# Designing a minibinder for a Thauera DUF3168 protein

Our target is a DUF3168 domain-containing protein from an unclassified Thauera.

Target sequence: MPDALSQNAIDALGVAVDSLLPDAPPAGLSRTRALDVRHVRPLGLGGYVGHHVAPEGALFGRRLNARLNLSINGGSEADARAHVHNLASHLLSLSRSELHAAGIHRMARADSSDARAILFDIDFEFIRPPATSEGVITDLILDIAPDG

Starting binder: SYVEKIEYIGGDMDEQKGIIYLKSGKKLESTAKLEGNKIIFYLKNEEGKALRVTITAKFKRKFMEEDKELLREVAVLKMVDNMKIILEHFKKLN

Every structure and outcome here comes from computation, with nothing measured by experiment.

## The helix and the pairing strand

We begin with two binder mutations, Gln16Met and Glu73Leu. Once they are made, the binder is predicted to grip about as tightly as the starting design, which remains the running best. Met16 trades a hydrogen bond to the target's Gly46 backbone for packing on Pro42, Leu45 and Gly46. Leu73 still touches target Phe60 but gives up a salt bridge to Arg128 and a hydrogen bond to the Ala131 backbone. Gains and losses may cancel.

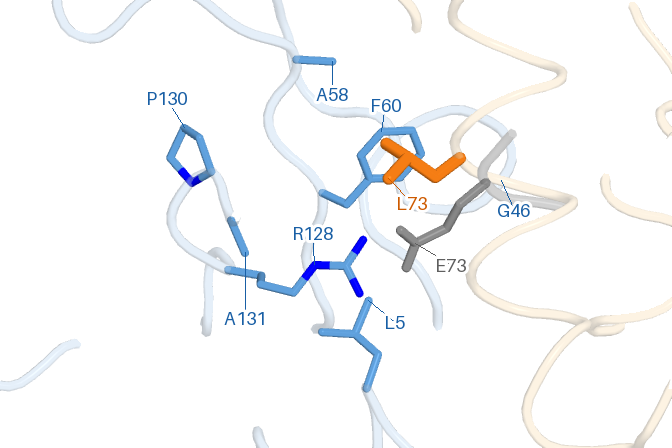
Glu73Leu, with the old side chain in gray, the new in orange, and target residues including Phe60, Arg128 and Ala131 in blue. These views use one predicted model apiece and draw its polar contacts as dashes; the description keeps to bonds found in a majority of the models.

With Lys58Phe and Lys60Leu in place, the modelled binder appears to outbind the running best, so both carry forward. These positions end the binder strand that pairs with the target, and both keep their backbone hydrogen bonds. Phe58 adds packing on target Ile141, and Leu60 on Gly135 and Val136. Greasy side chains plausibly suit this stretch, though this round cannot divide the credit.

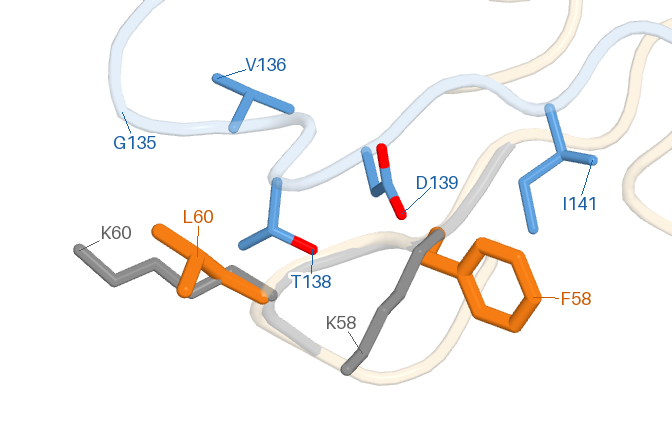
Lys58Phe and Lys60Leu beside target Gly135, Val136, Thr138, Asp139 and Ile141.

If Gly18Phe and Thr54Trp go ahead, the running best is predicted to be by far the better binder. Trp54, on the pairing strand, gains packing on target Asp143 and Ala145, but Phe18 finds no steady partner. The binder's Tyr8 and Gln16 also lose hydrogen bonds to the target's Leu43 and Gly46, so a ring replacing glycine may crowd that loop.

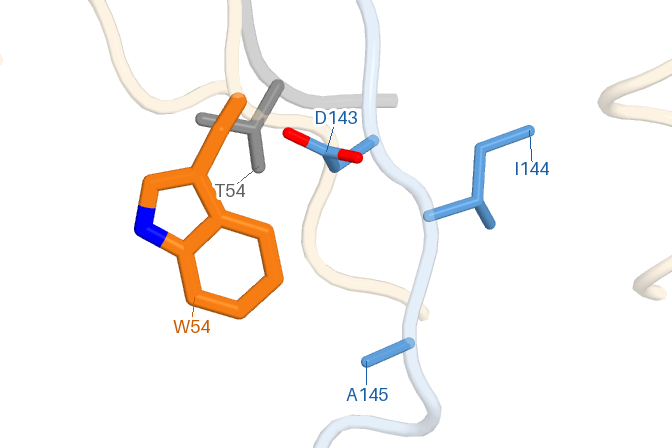
Thr54Trp beside target Asp143, Ile144 and Ala145.

Once Glu69Leu is made in the helix, we expect a tighter grip than the running best has, and we keep it. The glutamate forms salt bridges with target Arg62 and Arg128 and hydrogen bonds to the backbone of Ala4 and Leu5, but it also sits near the negative Asp3. Leucine simply packs on Asp3, Ala4 and Leu5. Removing the repulsion and adding a nonpolar surface seems to outweigh the lost bonds.

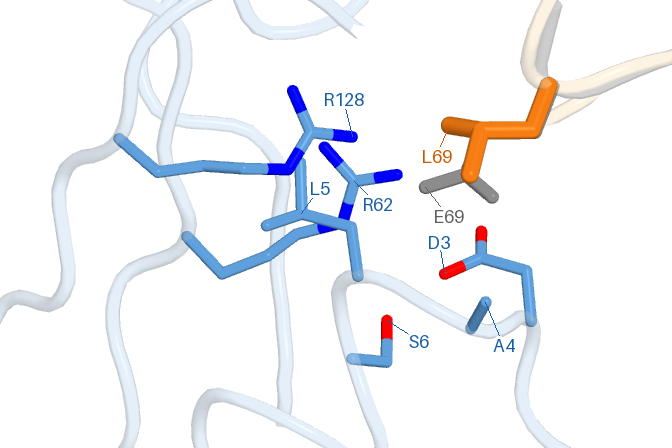
Glu69Leu among target Asp3, Ala4, Leu5, Arg62 and Arg128.

With Ile55Val in place, the binder appears in the prediction to match the running best, which stays. Both side chains reach from the pairing strand to target Leu142, so the extra carbon seems dispensable.

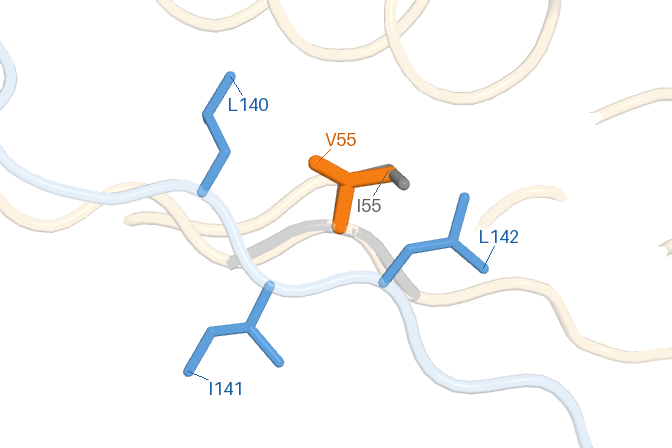
Ile55Val near target Leu140, Ile141 and Leu142.

If Glu73Arg goes ahead, the running best is expected to bind far better. Arginine finds a salt bridge with target Glu134 and packs on Phe60 and Pro130, but loses the bonds to Arg128 and Ala131. Remember that leucine is tolerated here alongside Gln16Met. The likelier trouble, then, is a long, positive side chain near Arg128.

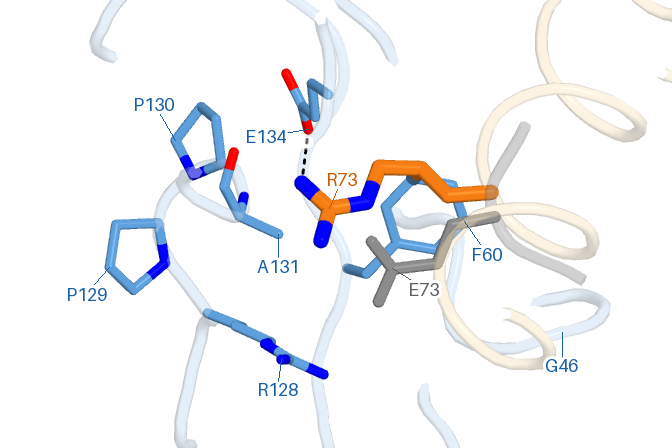
Glu73Arg among target Phe60, Arg128, Pro130, Ala131 and Glu134.

## Around the target's Gly46 loop and along its tail

Once Lys27Ile and Arg72Trp are made, the binder is predicted to hold on more tightly than the running best, and both carry forward. Position 27 has no steady target contact either way. On the helix, Arg72 only grazes target Gly46, whereas tryptophan lies against it. A flat ring suits the backbone that glycine leaves exposed, although we cannot exclude an indirect contribution from Ile27.

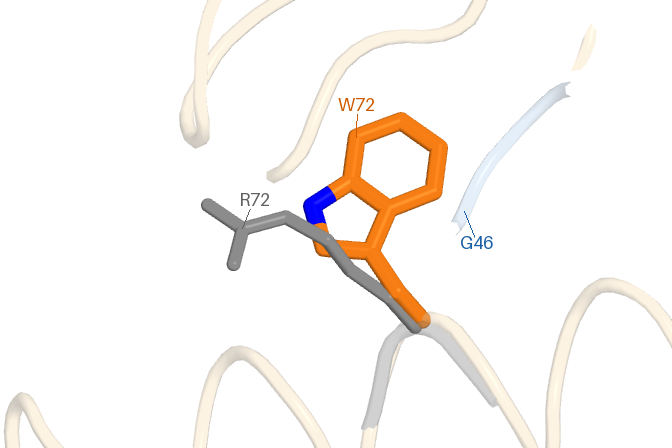
Arg72Trp beside target Gly46.

With Tyr8Arg and Phe58Met in place, the modelled binder falls far short of the running best. Met58 keeps the phenylalanine's partners, including target Asp139 and Ile141. On the binder's first strand, Arg8 loses the tyrosine's packing on target Arg41 and Pro42 and brings a like charge close to Arg41. That makes it the stronger suspect, though neither mutation is tested alone.

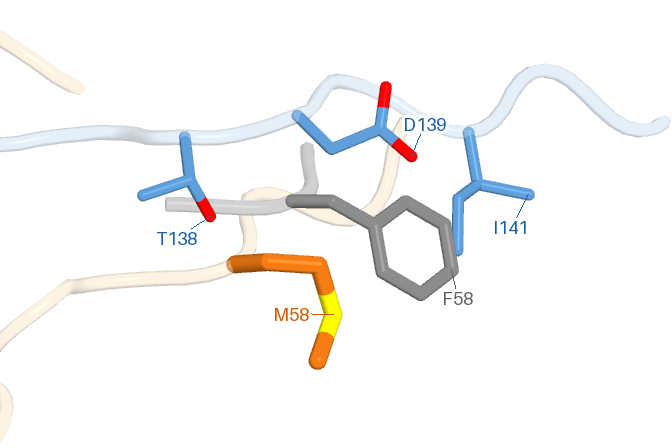
Phe58Met beside target Thr138, Asp139 and Ile141.

If Gln16Lys and Arg52Lys go ahead, the running best is predicted to win by a wide margin. Lys16 touches target Gly46 without the glutamine's hydrogen bond. Lys52 keeps its backbone pairing with target Ala145 but loses the packing and salt bridge with Asp147. Keeping the charge evidently does not keep the contact, perhaps because lysine is shorter than arginine.

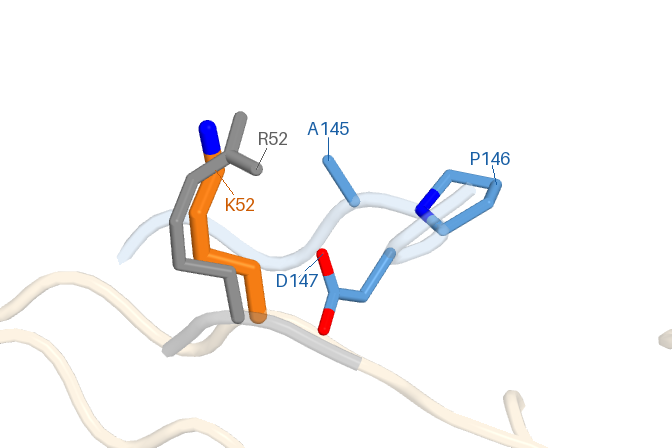
Arg52Lys near target Ala145, Pro146 and Asp147.

Once Ile55Val and Ile86Gln are made, the predicted grip is much looser than that of the running best. We have seen Ile55Val make little difference alone, which points to Gln86. It still reaches from the helix to target Ile144, but a polar amide is probably a poor partner for that hydrocarbon.

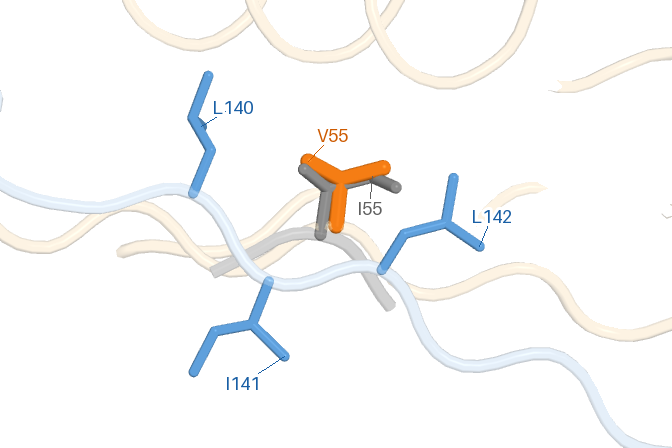
Ile55Val beside target Leu140, Ile141 and Leu142.

With Gly18Met and Ile85Tyr in place, the binder is computed to underperform the running best by a long way. Both add contacts: Met18 with target Leu45, and Tyr85 with Leu142 and Ile144. Yet the binder's Ile6 leaves Leu45, and its Tyr8 leaves Arg41 and Pro42. As with Gly18Phe, filling position 18 may displace its neighbours, though both rounds include another mutation.

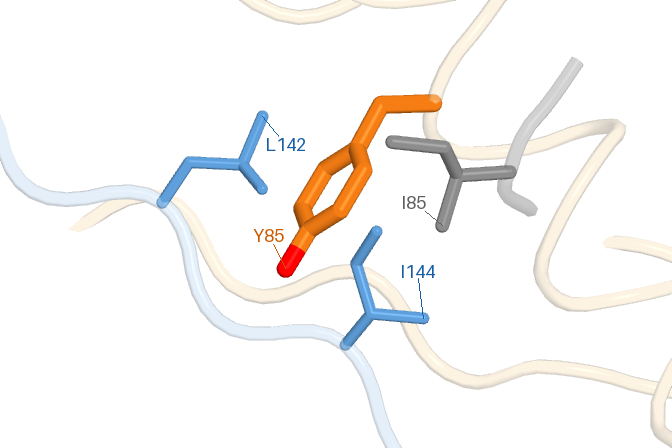
Ile85Tyr beside target Leu142 and Ile144.

## The helix face and the surrounding strands

If Phe59Val and Leu77Phe go ahead, we expect the running best to remain much the stronger binder. Val59 still meets target Val136 and Ile137, with a smaller side chain. Leu77 nestles among target Tyr48, Ala58, Phe60 and Pro130, while phenylalanine keeps only Ala58 and adds His51. The ring may not fit this pocket, and the valine may underfill its own site.

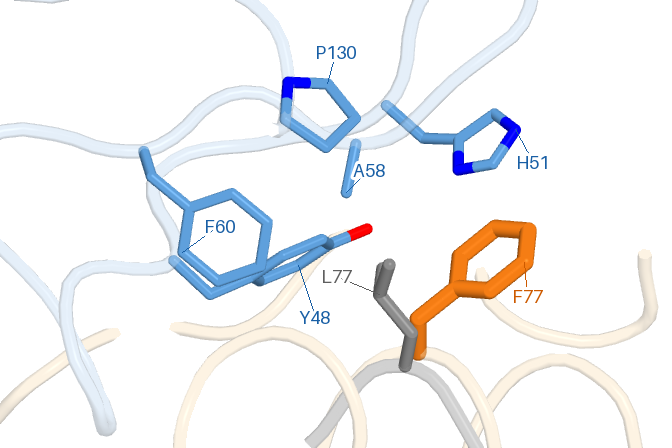
Leu77Phe among target Tyr48, His51, Ala58, Phe60 and Pro130.

Once Gln16Arg and Lys78Thr are made, the binder is predicted to grip far more loosely than the running best. Arg16 swaps the hydrogen bond to target Gly46 for contact with Pro42. On the helix, Thr78 loses the lysine's packing on target Leu142 and only brushes Leu140. Lysine's long carbon stem may be what counts there, but either mutation could be responsible.

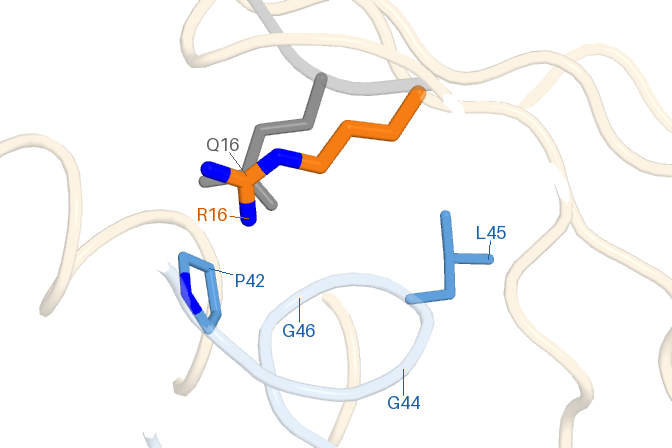
Gln16Arg near target Pro42, Gly44, Leu45 and Gly46.

With Lys5His and Trp72Lys in place, the modelled binder trails the running best badly. Position 5 hardly reaches target Val49 with either side chain, while Lys72 all but loses contact with Gly46. This fits the idea that the tryptophan ring is useful, without isolating it.

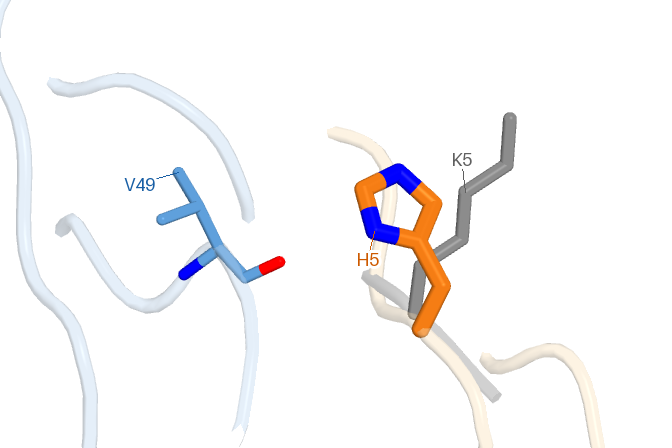
Lys5His beside target Val49.

If Phe41Leu and Thr54Val go ahead, the running best is predicted to bind much more strongly. Val54 preserves the backbone pairing with target Asp143, but Leu41, on the binder's fourth strand, no longer reaches target Leu45. That lost packing is the most visible cause, although the helix also sheds contacts with target Tyr48 and Ala131.

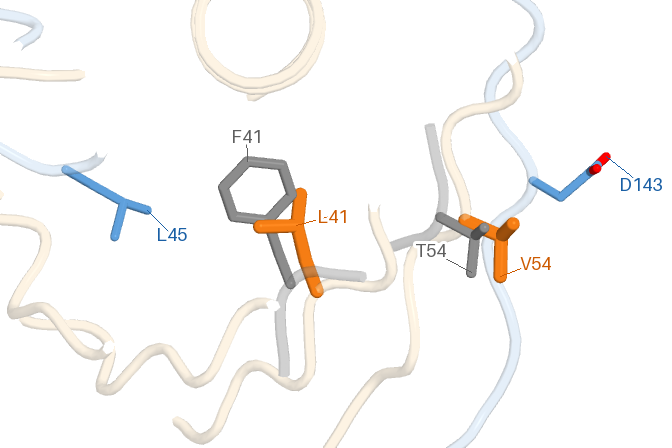
Thr54Val and Phe41Leu with target Asp143 and Leu45.

Once Asp12Asn and Leu60Lys are made, we expect about the same grip as the running best, so neither is kept. Loop position 12 has no steady target contact. Restoring Lys60 removes the packing on target Gly135 and Val136 but keeps the backbone hydrogen bond. Since that seems to cost little, Phe58 may account for most of the second round's gain.

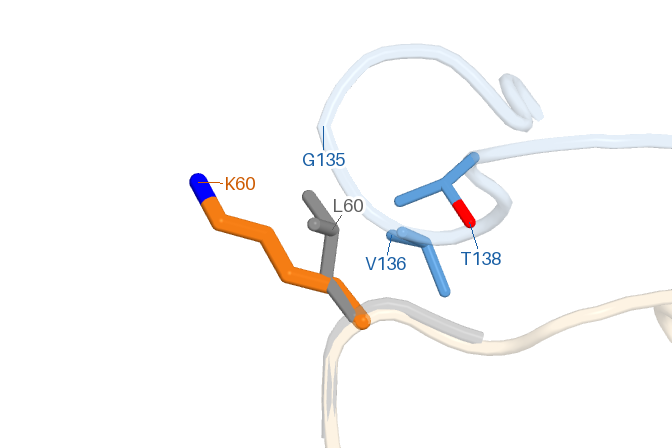
Leu60Lys beside target Gly135, Val136 and Thr138.

With Gln16Lys and Leu70Ala in place, the binder is predicted to fall well below the running best. Lys16 again lacks the hydrogen bond to target Gly46. On the helix, Leu70 rests against target Ala131, Ser133, Val136 and Ile137, whereas alanine only skims Ser133 and Ile137. It probably leaves a gap, though Lys16 may share the blame.

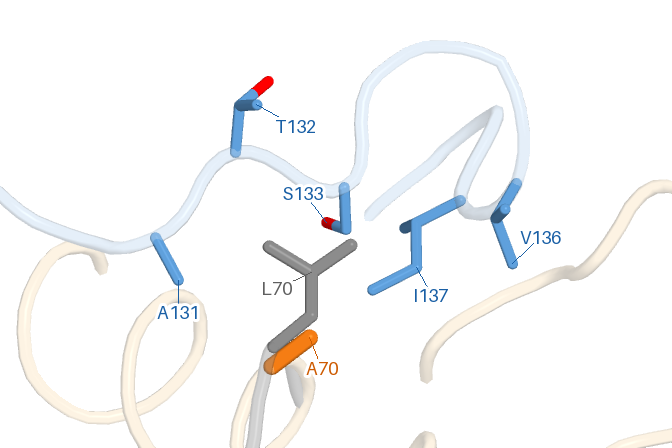
Leu70Ala near target Ala131, Ser133, Val136 and Ile137.

## The whole interface

Our best design carries Lys27Ile, Lys58Phe, Lys60Leu, Glu69Leu and Arg72Trp. It is predicted to bind far better than the start, with a confidently modelled interface.

Final binder: SYVEKIEYIGGDMDEQKGIIYLKSGKILESTAKLEGNKIIFYLKNEEGKALRVTITAFFLRKFMEEDKLLLWEVAVLKMVDNMKIILEHFKKLN

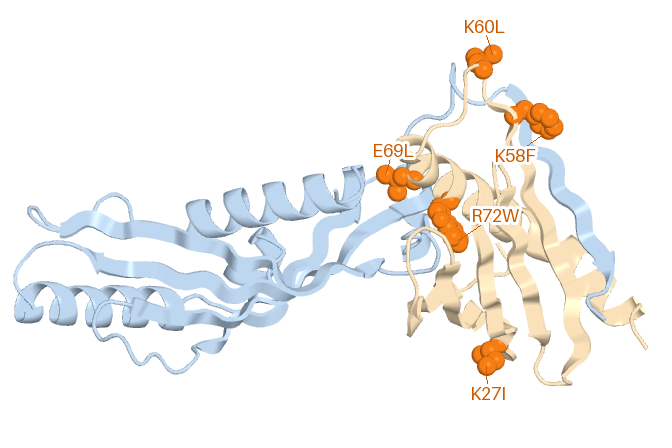
The final complex, with the target in pale blue, the binder in pale orange and the side chains that differ from the start as orange spheres.

So what does this target want? The predictions favor a binder strand, spanning positions 50 to 60, that pairs with the target's tail from Val136 to Asp147. Along it, they favor Arg52 opposite target Asp147, Phe58 against Ile141, and probably a large Phe59 against Val136 and Ile137. Positions 55 and 60 allow some variation.

On the binder's helix, they favor leucines at 69, 70 and 77, a tryptophan at 72 over target Gly46, a long side chain at 78, and a nonpolar one at 86 against target Ile144. Around the target's Arg41 to Gly46, they favor keeping the binder's aromatic Tyr8 and Phe41.

The predictions argue against a negative charge at binder position 69, a positive one at 8, 16 or 73, and bulk at 18 or 77. Many of these preferences come from paired mutations and remain inferences. Throughout, a new contact seems to help only when the packing around it survives.